# Side-chain requirements for a minibinder against ATP synthase subunit delta

The site on ATP synthase subunit delta from Alphaproteobacteria posed a problem of mixed chemistry. Its helices and strands presented aliphatic side chains bordered by charged ones, so a binder had to cover nonpolar surface while accommodating groups that are costly to remove from water.

Target sequence: MTSATQGSTGLAERYATALFELAEADKALDEVAAELKQLQELIQASGDLQRLIRSPVISRADQCRAIEAILKHLGVRDLTRRFVGLVAHNRRLFALPIIIDAFSRRLARDRGETTAEVTSAKPLTSDQLASIAAALKQVDGTQVSLTTRTDPELLGGLVVKIGSRMIDSSLRTKLLRLSFAIKGIG

Starting 65-residue minibinder: SFEAFMEIYEKYADLIRASDDKEEKEELERAFKRDYEKAMEDMADDREERILMAIMYAVLRMFVQ

Structure prediction before any mutation:
């Protein structure tokens, strides 16, 4: 993560900070976080909602109207509804997923949590996940939120991301580097 | 340093994956565990590196099974 010039990330950080401060003042951080997670899950599951957020041909008025209806149906609190409405009014709804991610990172940082993402070629078994969790418990003063992903294109091994750091120990990368790994085996 | 740890990790991981003998794999894992524990003590100040090392050790143990 060496680029500091992407406007959407800086924009998302500003929106997320504003929401964090408002939710903190209302003593509603957990509630707003849960509502944003619910909305993010809906976005990921719905192609129509993804189109609503990203389409340049849908008018601002239609975006505002549609997102308001969705949020009302979900029953989110007034702060969350007004915040997302403001994002839509400012024609920044395309950035909503990035804003939600930034809010989650800010909340985790405030609570001293570290987020780790492990990507593997095949789904990790529950025994494998338990082994990682047990190893993490031995790290003093650390609250680690572990997420997993599957990417068969890794071919084998793992990619681990923590904060700004990434360790790529995948078979894909070893083959790309033309190192000794796969040629010696197969 | 963390870079030195990763070099040791990759060497042990390759040896374990290349082995067909479960006892040999377990000996290699025990030898790596000593290096892992020393690295964790030596790098007490970098929380992200400690987390990374813990994950890599857990991954290395998966190759033993």
């Amino acid at each position: 993560m060496t680029s500091a010039t992407q406007g959407s990330t800086g924009l998302a950080e500003r929106y997320a900070t504003a929401l964090f401060e408002l939710a903190e003042a209302d003593k509603a951080l957990d509630e707003v976080a849960a509502e944003l997670k619910q909305l993010q899950e809906l976005i990921q599951a719905s192609g129509d909602l993804q189109r609503l957020i990203r389409s340049p041909v849908i008018s601002r008025a239609d975006q505002c109207r549609a997102i308001e209806a969705i949020l009302k149906h979900l029953g989110v609190r007034d702060l969350t509804r007004r915040f997302v409405g403001l994002v839509a009014h400012n024609r920044r709804l395309f950035a909503l997923p990035i804003i939600i991610d930034a809010f989650s990172r800010r909340l985790a940082r405030d609570r001293g949590e570290t987020t780790a993402e492990v990507t593997s070629a095949k789904p990790l078994t529950s025994d494998q996940l338990a082994s990682i969790a047990a190893a993490l418990k031995q790290v003093d003063g650390t609250q680690v939120s572990l997420t997993t992903r599957t990417d068969p294109e890794l071919l084998g091994g793992l990619v681990v991301k923590i904060g700004s750091r990434m360790i790529d120990s995948s078979l894909r990368t070893k083959l790309l580097r033309l190192s000794f790994a796969i040629k010696g085996i197969g | 340093s963390f870079e030195a740890f990763m070099e040791i990790y990759e060497k042990y991981a390759d040896l374990i994956r290349a082995s067909d003998d479960k006892e040999e794999k377990e000996e290699l894992e025990r030898a790596f565990k000593r290096d892992y524990e020393k690295a964790m003590e030596d790098m007490a100040d970098d929380r992200e590196e400690r987390i990374l090392m813990a994950i890599m050790y857990a991954v290395l143990r998966m190759f033993v099974q």

All structures and outcomes were computed rather than measured, with each variant judged by a structure prediction model's interface score.

In the starting model, binder helix 3 laid I51, L52, I55 and V59 across a nonpolar surface including target L136, L158, V160 and I162. Acidic binder residues paired with target R165 and K174. This design was the first lead.

## 1. D14W, R50V, I51M and L52N

The combination of D14W, R50V, I51M and L52N was predicted to destabilize the complex severely. In the lead, binder D14 paired with target K174, while the other three residues packed against largely aliphatic surface. The variant could not be placed reliably. A polar amide facing target V160, I162 and I167 was a plausible liability, although no edit was isolated.

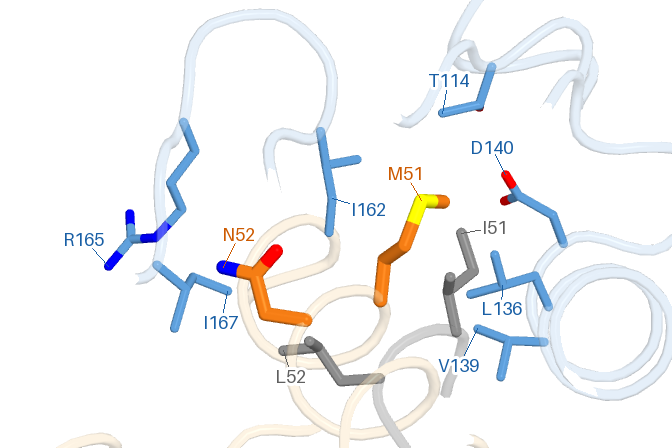
Binder edits I51M and L52N near target L136, I162 and I167, with old side chains gray, new ones orange and target residues blue. The close-ups each come from a single predicted structure, whose polar contacts are dashed; only those that persist from model to model count as bonds in the text.

## 2. E10D, R17E, E49R and A58I

With E10D, R17E, E49R and A58I, the modelled interface deteriorated sharply, and no dependable pose emerged. Binder E10 and E49 had formed salt bridges with target K174 and R165, respectively. Shortening one acid and reversing the other's charge may have disrupted both, while isoleucine may have crowded target I132.

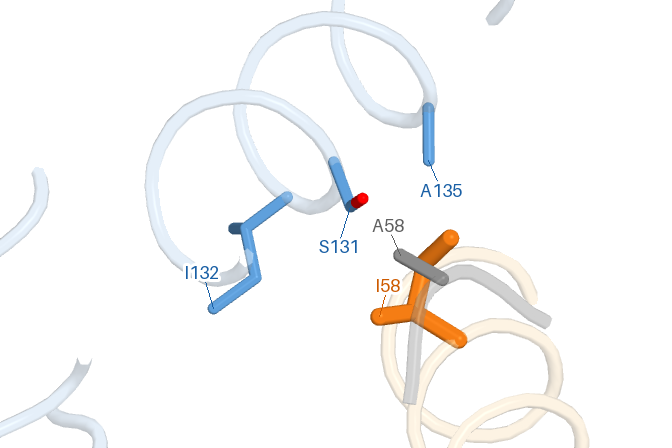
Binder edit A58I beside target S131, I132 and A135.

## 3. R50F

The single edit R50F was inferior by the score. Binder R50 had rested against target V139, and a rigid ring may have fitted there less readily than a flexible chain. The variant's placement was too uncertain to confirm this.

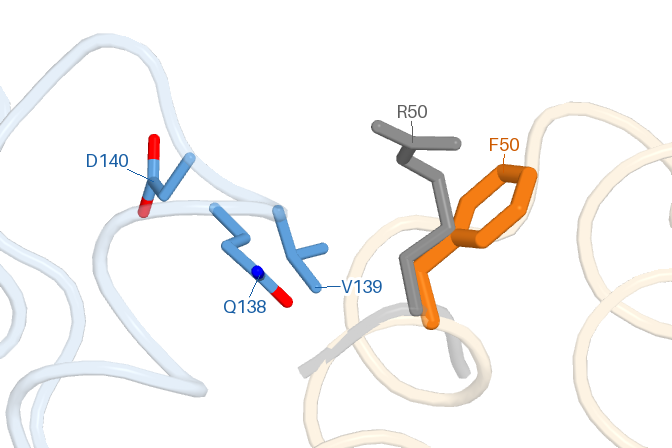
Binder edit R50F with target Q138, V139 and D140.

## 4. D46W, R47Q, A54F and I55A

Together, D46W, R47Q, A54F and I55A were predicted to be strongly deleterious. Binder D46 had paired with target R165, and binder R47 had hydrogen-bonded to target T114. The new geometry was unresolved, but disturbing these links, adding bulk against target A135 and withdrawing it from target L136 and V160 could each have contributed.

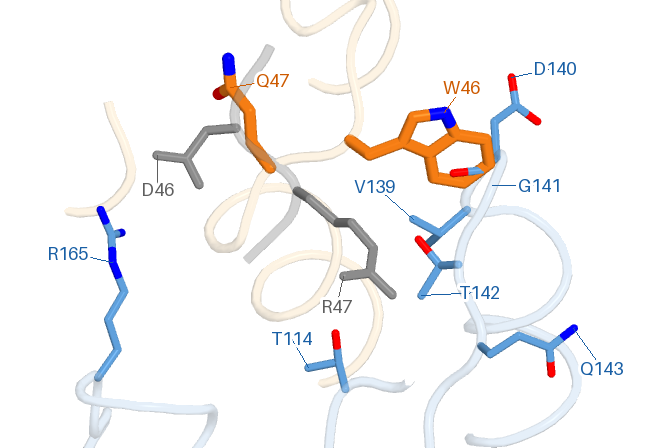
Binder edits R47Q and D46W, laid onto the earlier design's pose, near target T114, D140 and R165.

## 5. I51L

I51L was predicted to stabilize the complex and was carried forward. Leucine retained contact with target T114, V144 and I162, but exchanged T142 for L136 and V139. Moving the branch away from the backbone apparently suited this aliphatic patch. Nearby, binder M40 reached target V139, and binder R47 traded a hydrogen bond to the target G112 backbone for a salt bridge with target D140.

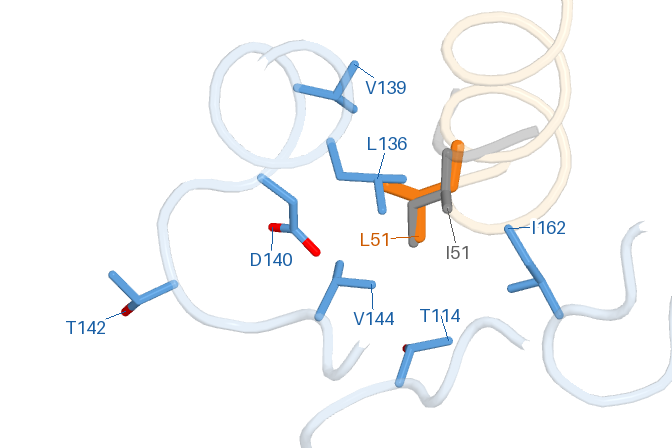
Binder edit I51L among target L136, V139, V144 and I162.

## 6. M62L

M62L was inferior to the current lead by the score. Methionine had spanned target Q128 and I132, whereas leucine reached only Q128, and binder A54 lost contact with target A135. The shorter, branched chain probably covered this target helix less well.

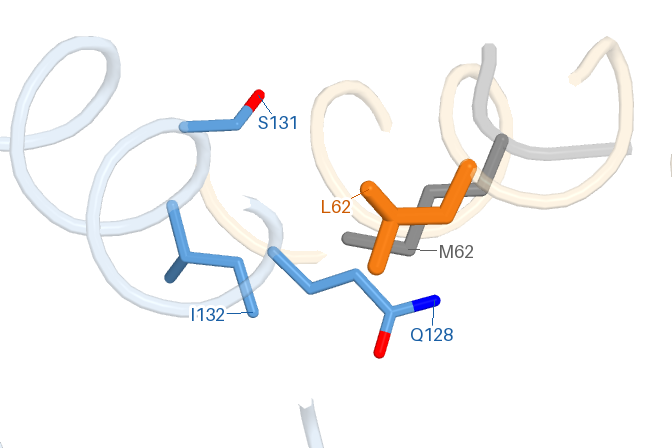
Binder edit M62L beside target Q128, S131 and I132.

## 7. R47F, E49D, I55V and A58M

Introducing R47F, E49D, I55V and A58M was predicted to destabilize the complex greatly, and left its arrangement uncertain. Phenylalanine could not reproduce the polar bonds from binder R47 to target T114 and D140. The shorter residues at binder positions 49 and 55 may also have fallen short of their partners.

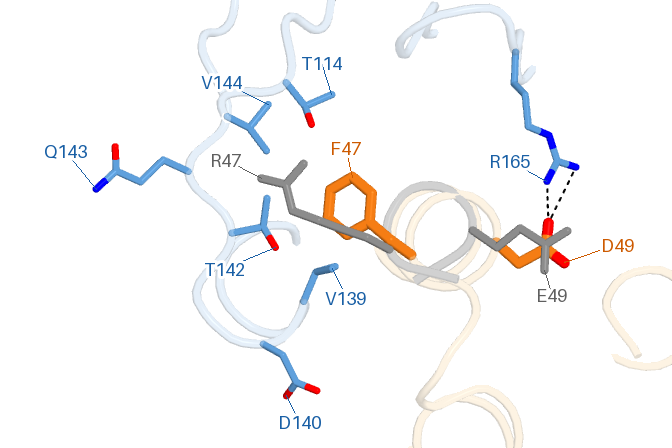
Binder edits R47F and E49D near target T114, D140 and R165.

## 8. L52I and V59F

With L52I and V59F the modelled interface improved, and this variant became the current lead. Binder I52 kept contact with target I162, R165 and I167 but not V160, while binder F59 touched target G157 as well as L158. The ring's broader coverage may have outweighed losses such as the salt bridge from binder D46 to target R165, but neither edit was tested alone.

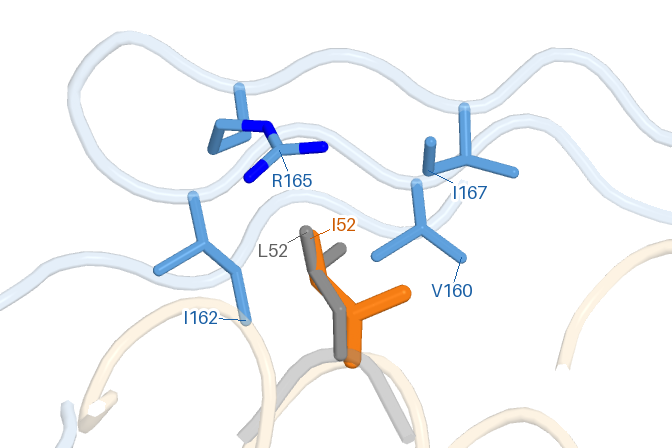
Binder edit L52I with target V160, I162, R165 and I167.

## 9. M62F

M62F was predicted to be neutral, and the current lead kept methionine. The ring preserved packing against target Q128 and I132 and added S131, suggesting that either side chain covered this surface adequately.

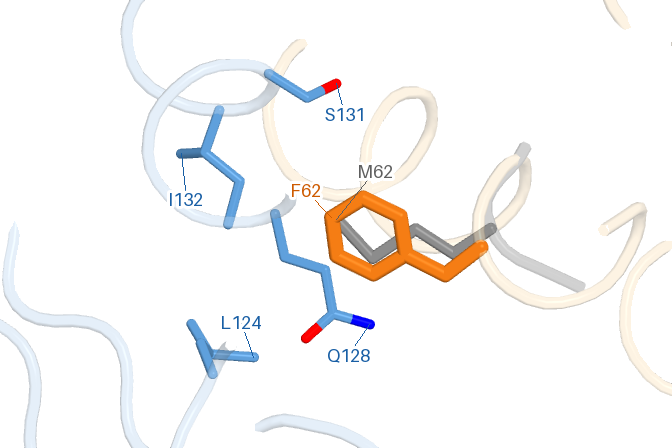
Binder edit M62F near target L124, Q128, S131 and I132.

## 10. D14Y, M40D, R50Y and M62N

The variant bearing D14Y, M40D, R50Y and M62N was far inferior by the score. Target K174 lost its salt bridges to binder positions 10 and 14, and target V139 lost contact with binder position 40, although it gained binder Y50. Binder N62 hydrogen-bonded to target S131 but abandoned I132. The new contacts seemingly could not repay the lost charge pairing and nonpolar burial.

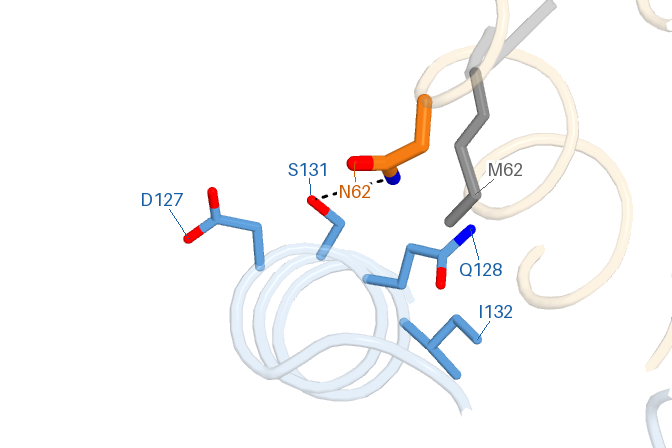
Binder edit M62N beside target Q128, S131 and I132.

## 11. E3Q

E3Q left the modelled interface essentially unchanged and was not retained. Binder E3 had only grazed target R165, and glutamine made no persistent contact, so this charge probably mattered little.

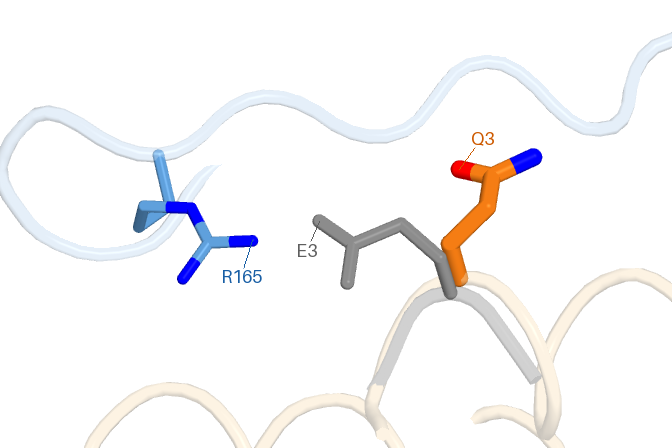
Binder edit E3Q with target R165.

## 12. F2V, E10Y, D14E and E48W

The set F2V, E10Y, D14E and E48W was predicted to be highly deleterious, and yielded no trustworthy binding geometry. Binder F2 and E48 had both packed against target R165, and binder E10 had engaged target S169 and K174. Removing two acids near these basic residues was one possible cause, and crowding by tryptophan another.

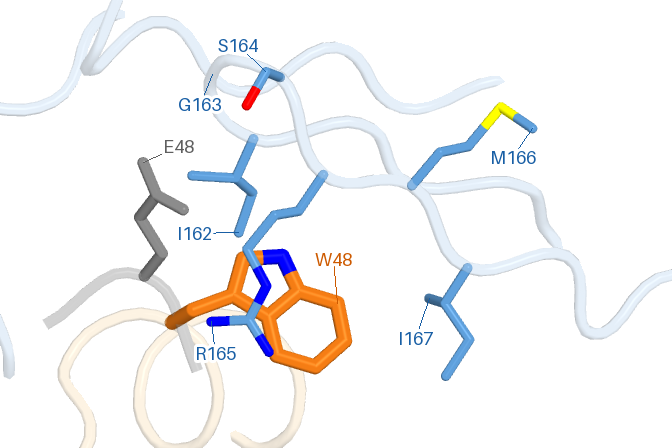
Binder edit E48W near target I162, R165 and I167.

## 13. M6V, E49A, M62F and F63Y

M6V, E49A, M62F and F63Y were jointly predicted to be beneficial, and all entered the current lead. Binder V6 still met target I167, binder F62 added target S131, and binder Y63 brushed target G157 and L158. Target R165 lost its salt bridge to binder position 49 but regained one with binder D46. Binder Y9 and E10 also gained target L158 and R177, respectively. Since M62F alone had been neutral, the gain probably depended on the other edits or on the combination.

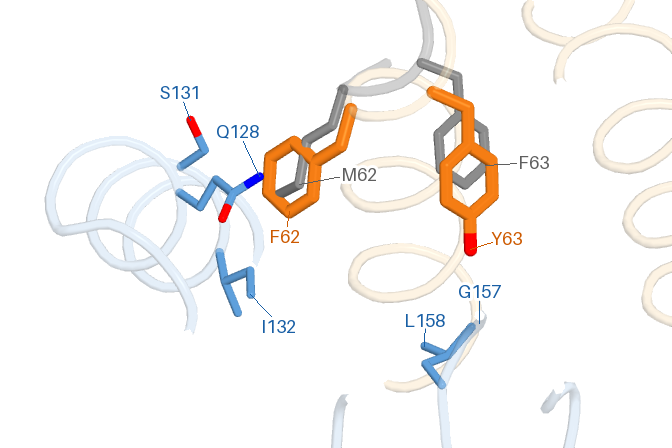
Binder edits M62F and F63Y with target Q128, I132, G157 and L158.

## 14. F62W

After F62W, the modelled interface deteriorated. Tryptophan reached target L124 but left S131, and binder F59 lost contact with target I132. The larger ring may have disturbed its neighbour's packing.

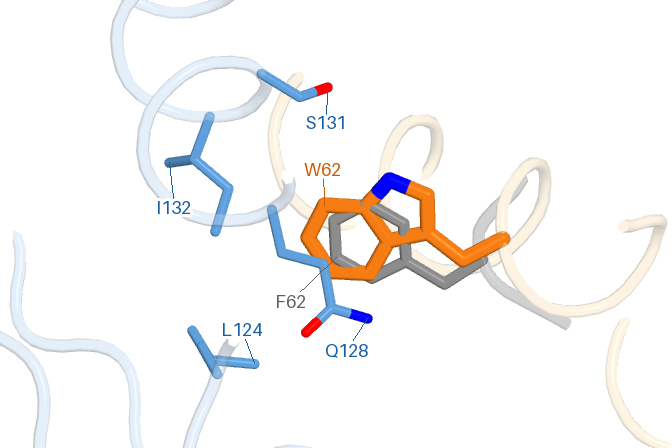
Binder edit F62W among target L124, Q128, S131 and I132.

## 15. D46Q and F62Q

Pairing D46Q with F62Q was predicted to destabilize the complex strongly. Binder Q46 lost the salt bridge to target R165, and binder Q62 replaced packing along target Q128, S131 and I132 with a hydrogen bond to Q128. Either loss could have been responsible.

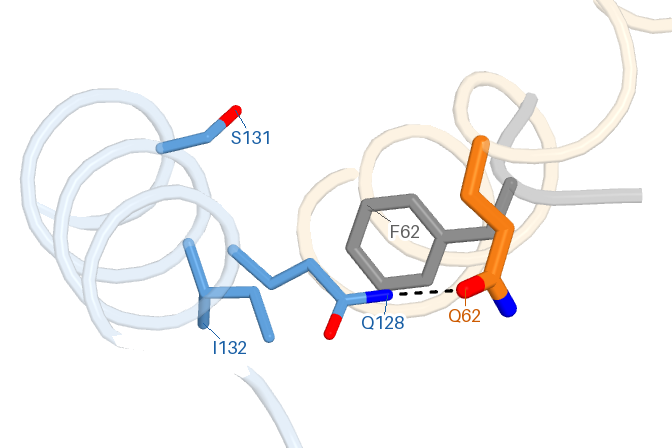
Binder edit F62Q beside target Q128, S131 and I132.

## The final design and the preferences of the site

Variant 13 was the best overall, with a confidently predicted interface far superior to the start by the score. It carried M6V, E49A, I51L, L52I, V59F, M62F and F63Y.

Final sequence: SFEAFVEIYEKYADLIRASDDKEEKEELERAFKRDYEKAMEDMADDREARLIMAIMYAFLRFYVQ

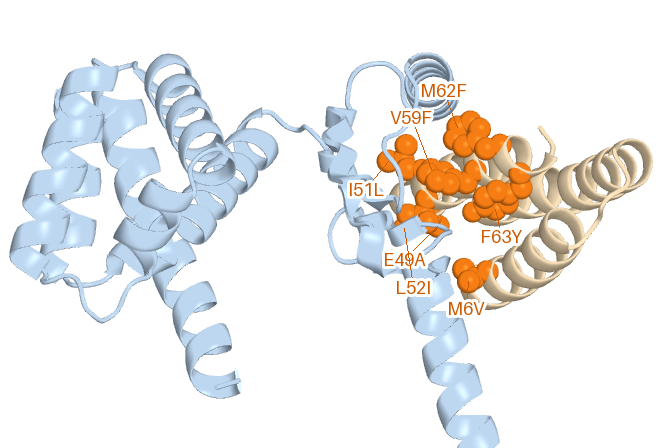
The final complex, with the target pale blue, the binder pale orange and side chains that differ from the start as orange spheres.

The predictions favored a nonpolar face on binder helix 3, with aliphatic L51, I52 and I55 covering target L136, V160, I162 and I167, and an aromatic F59 reaching target V118, L124, I132 and L158. Only leucine at position 51 was shown to help in isolation. At binder position 62, methionine or phenylalanine was preferred, leucine and tryptophan fared worse, and amides appeared only in much poorer combinations.

Around this core, the models favored binder F2 and V6 against target I167, acids at binder positions 10, 14 and 46 facing target R177, K174 and R165, and binder R47 beside target D140. The acids at binder positions 3 and 49 appeared dispensable. The predictions argued against phenylalanine at binder position 50 and, less certainly because those edits came in groups, against shrinking the core, making it polar or stripping its border of complementary charge.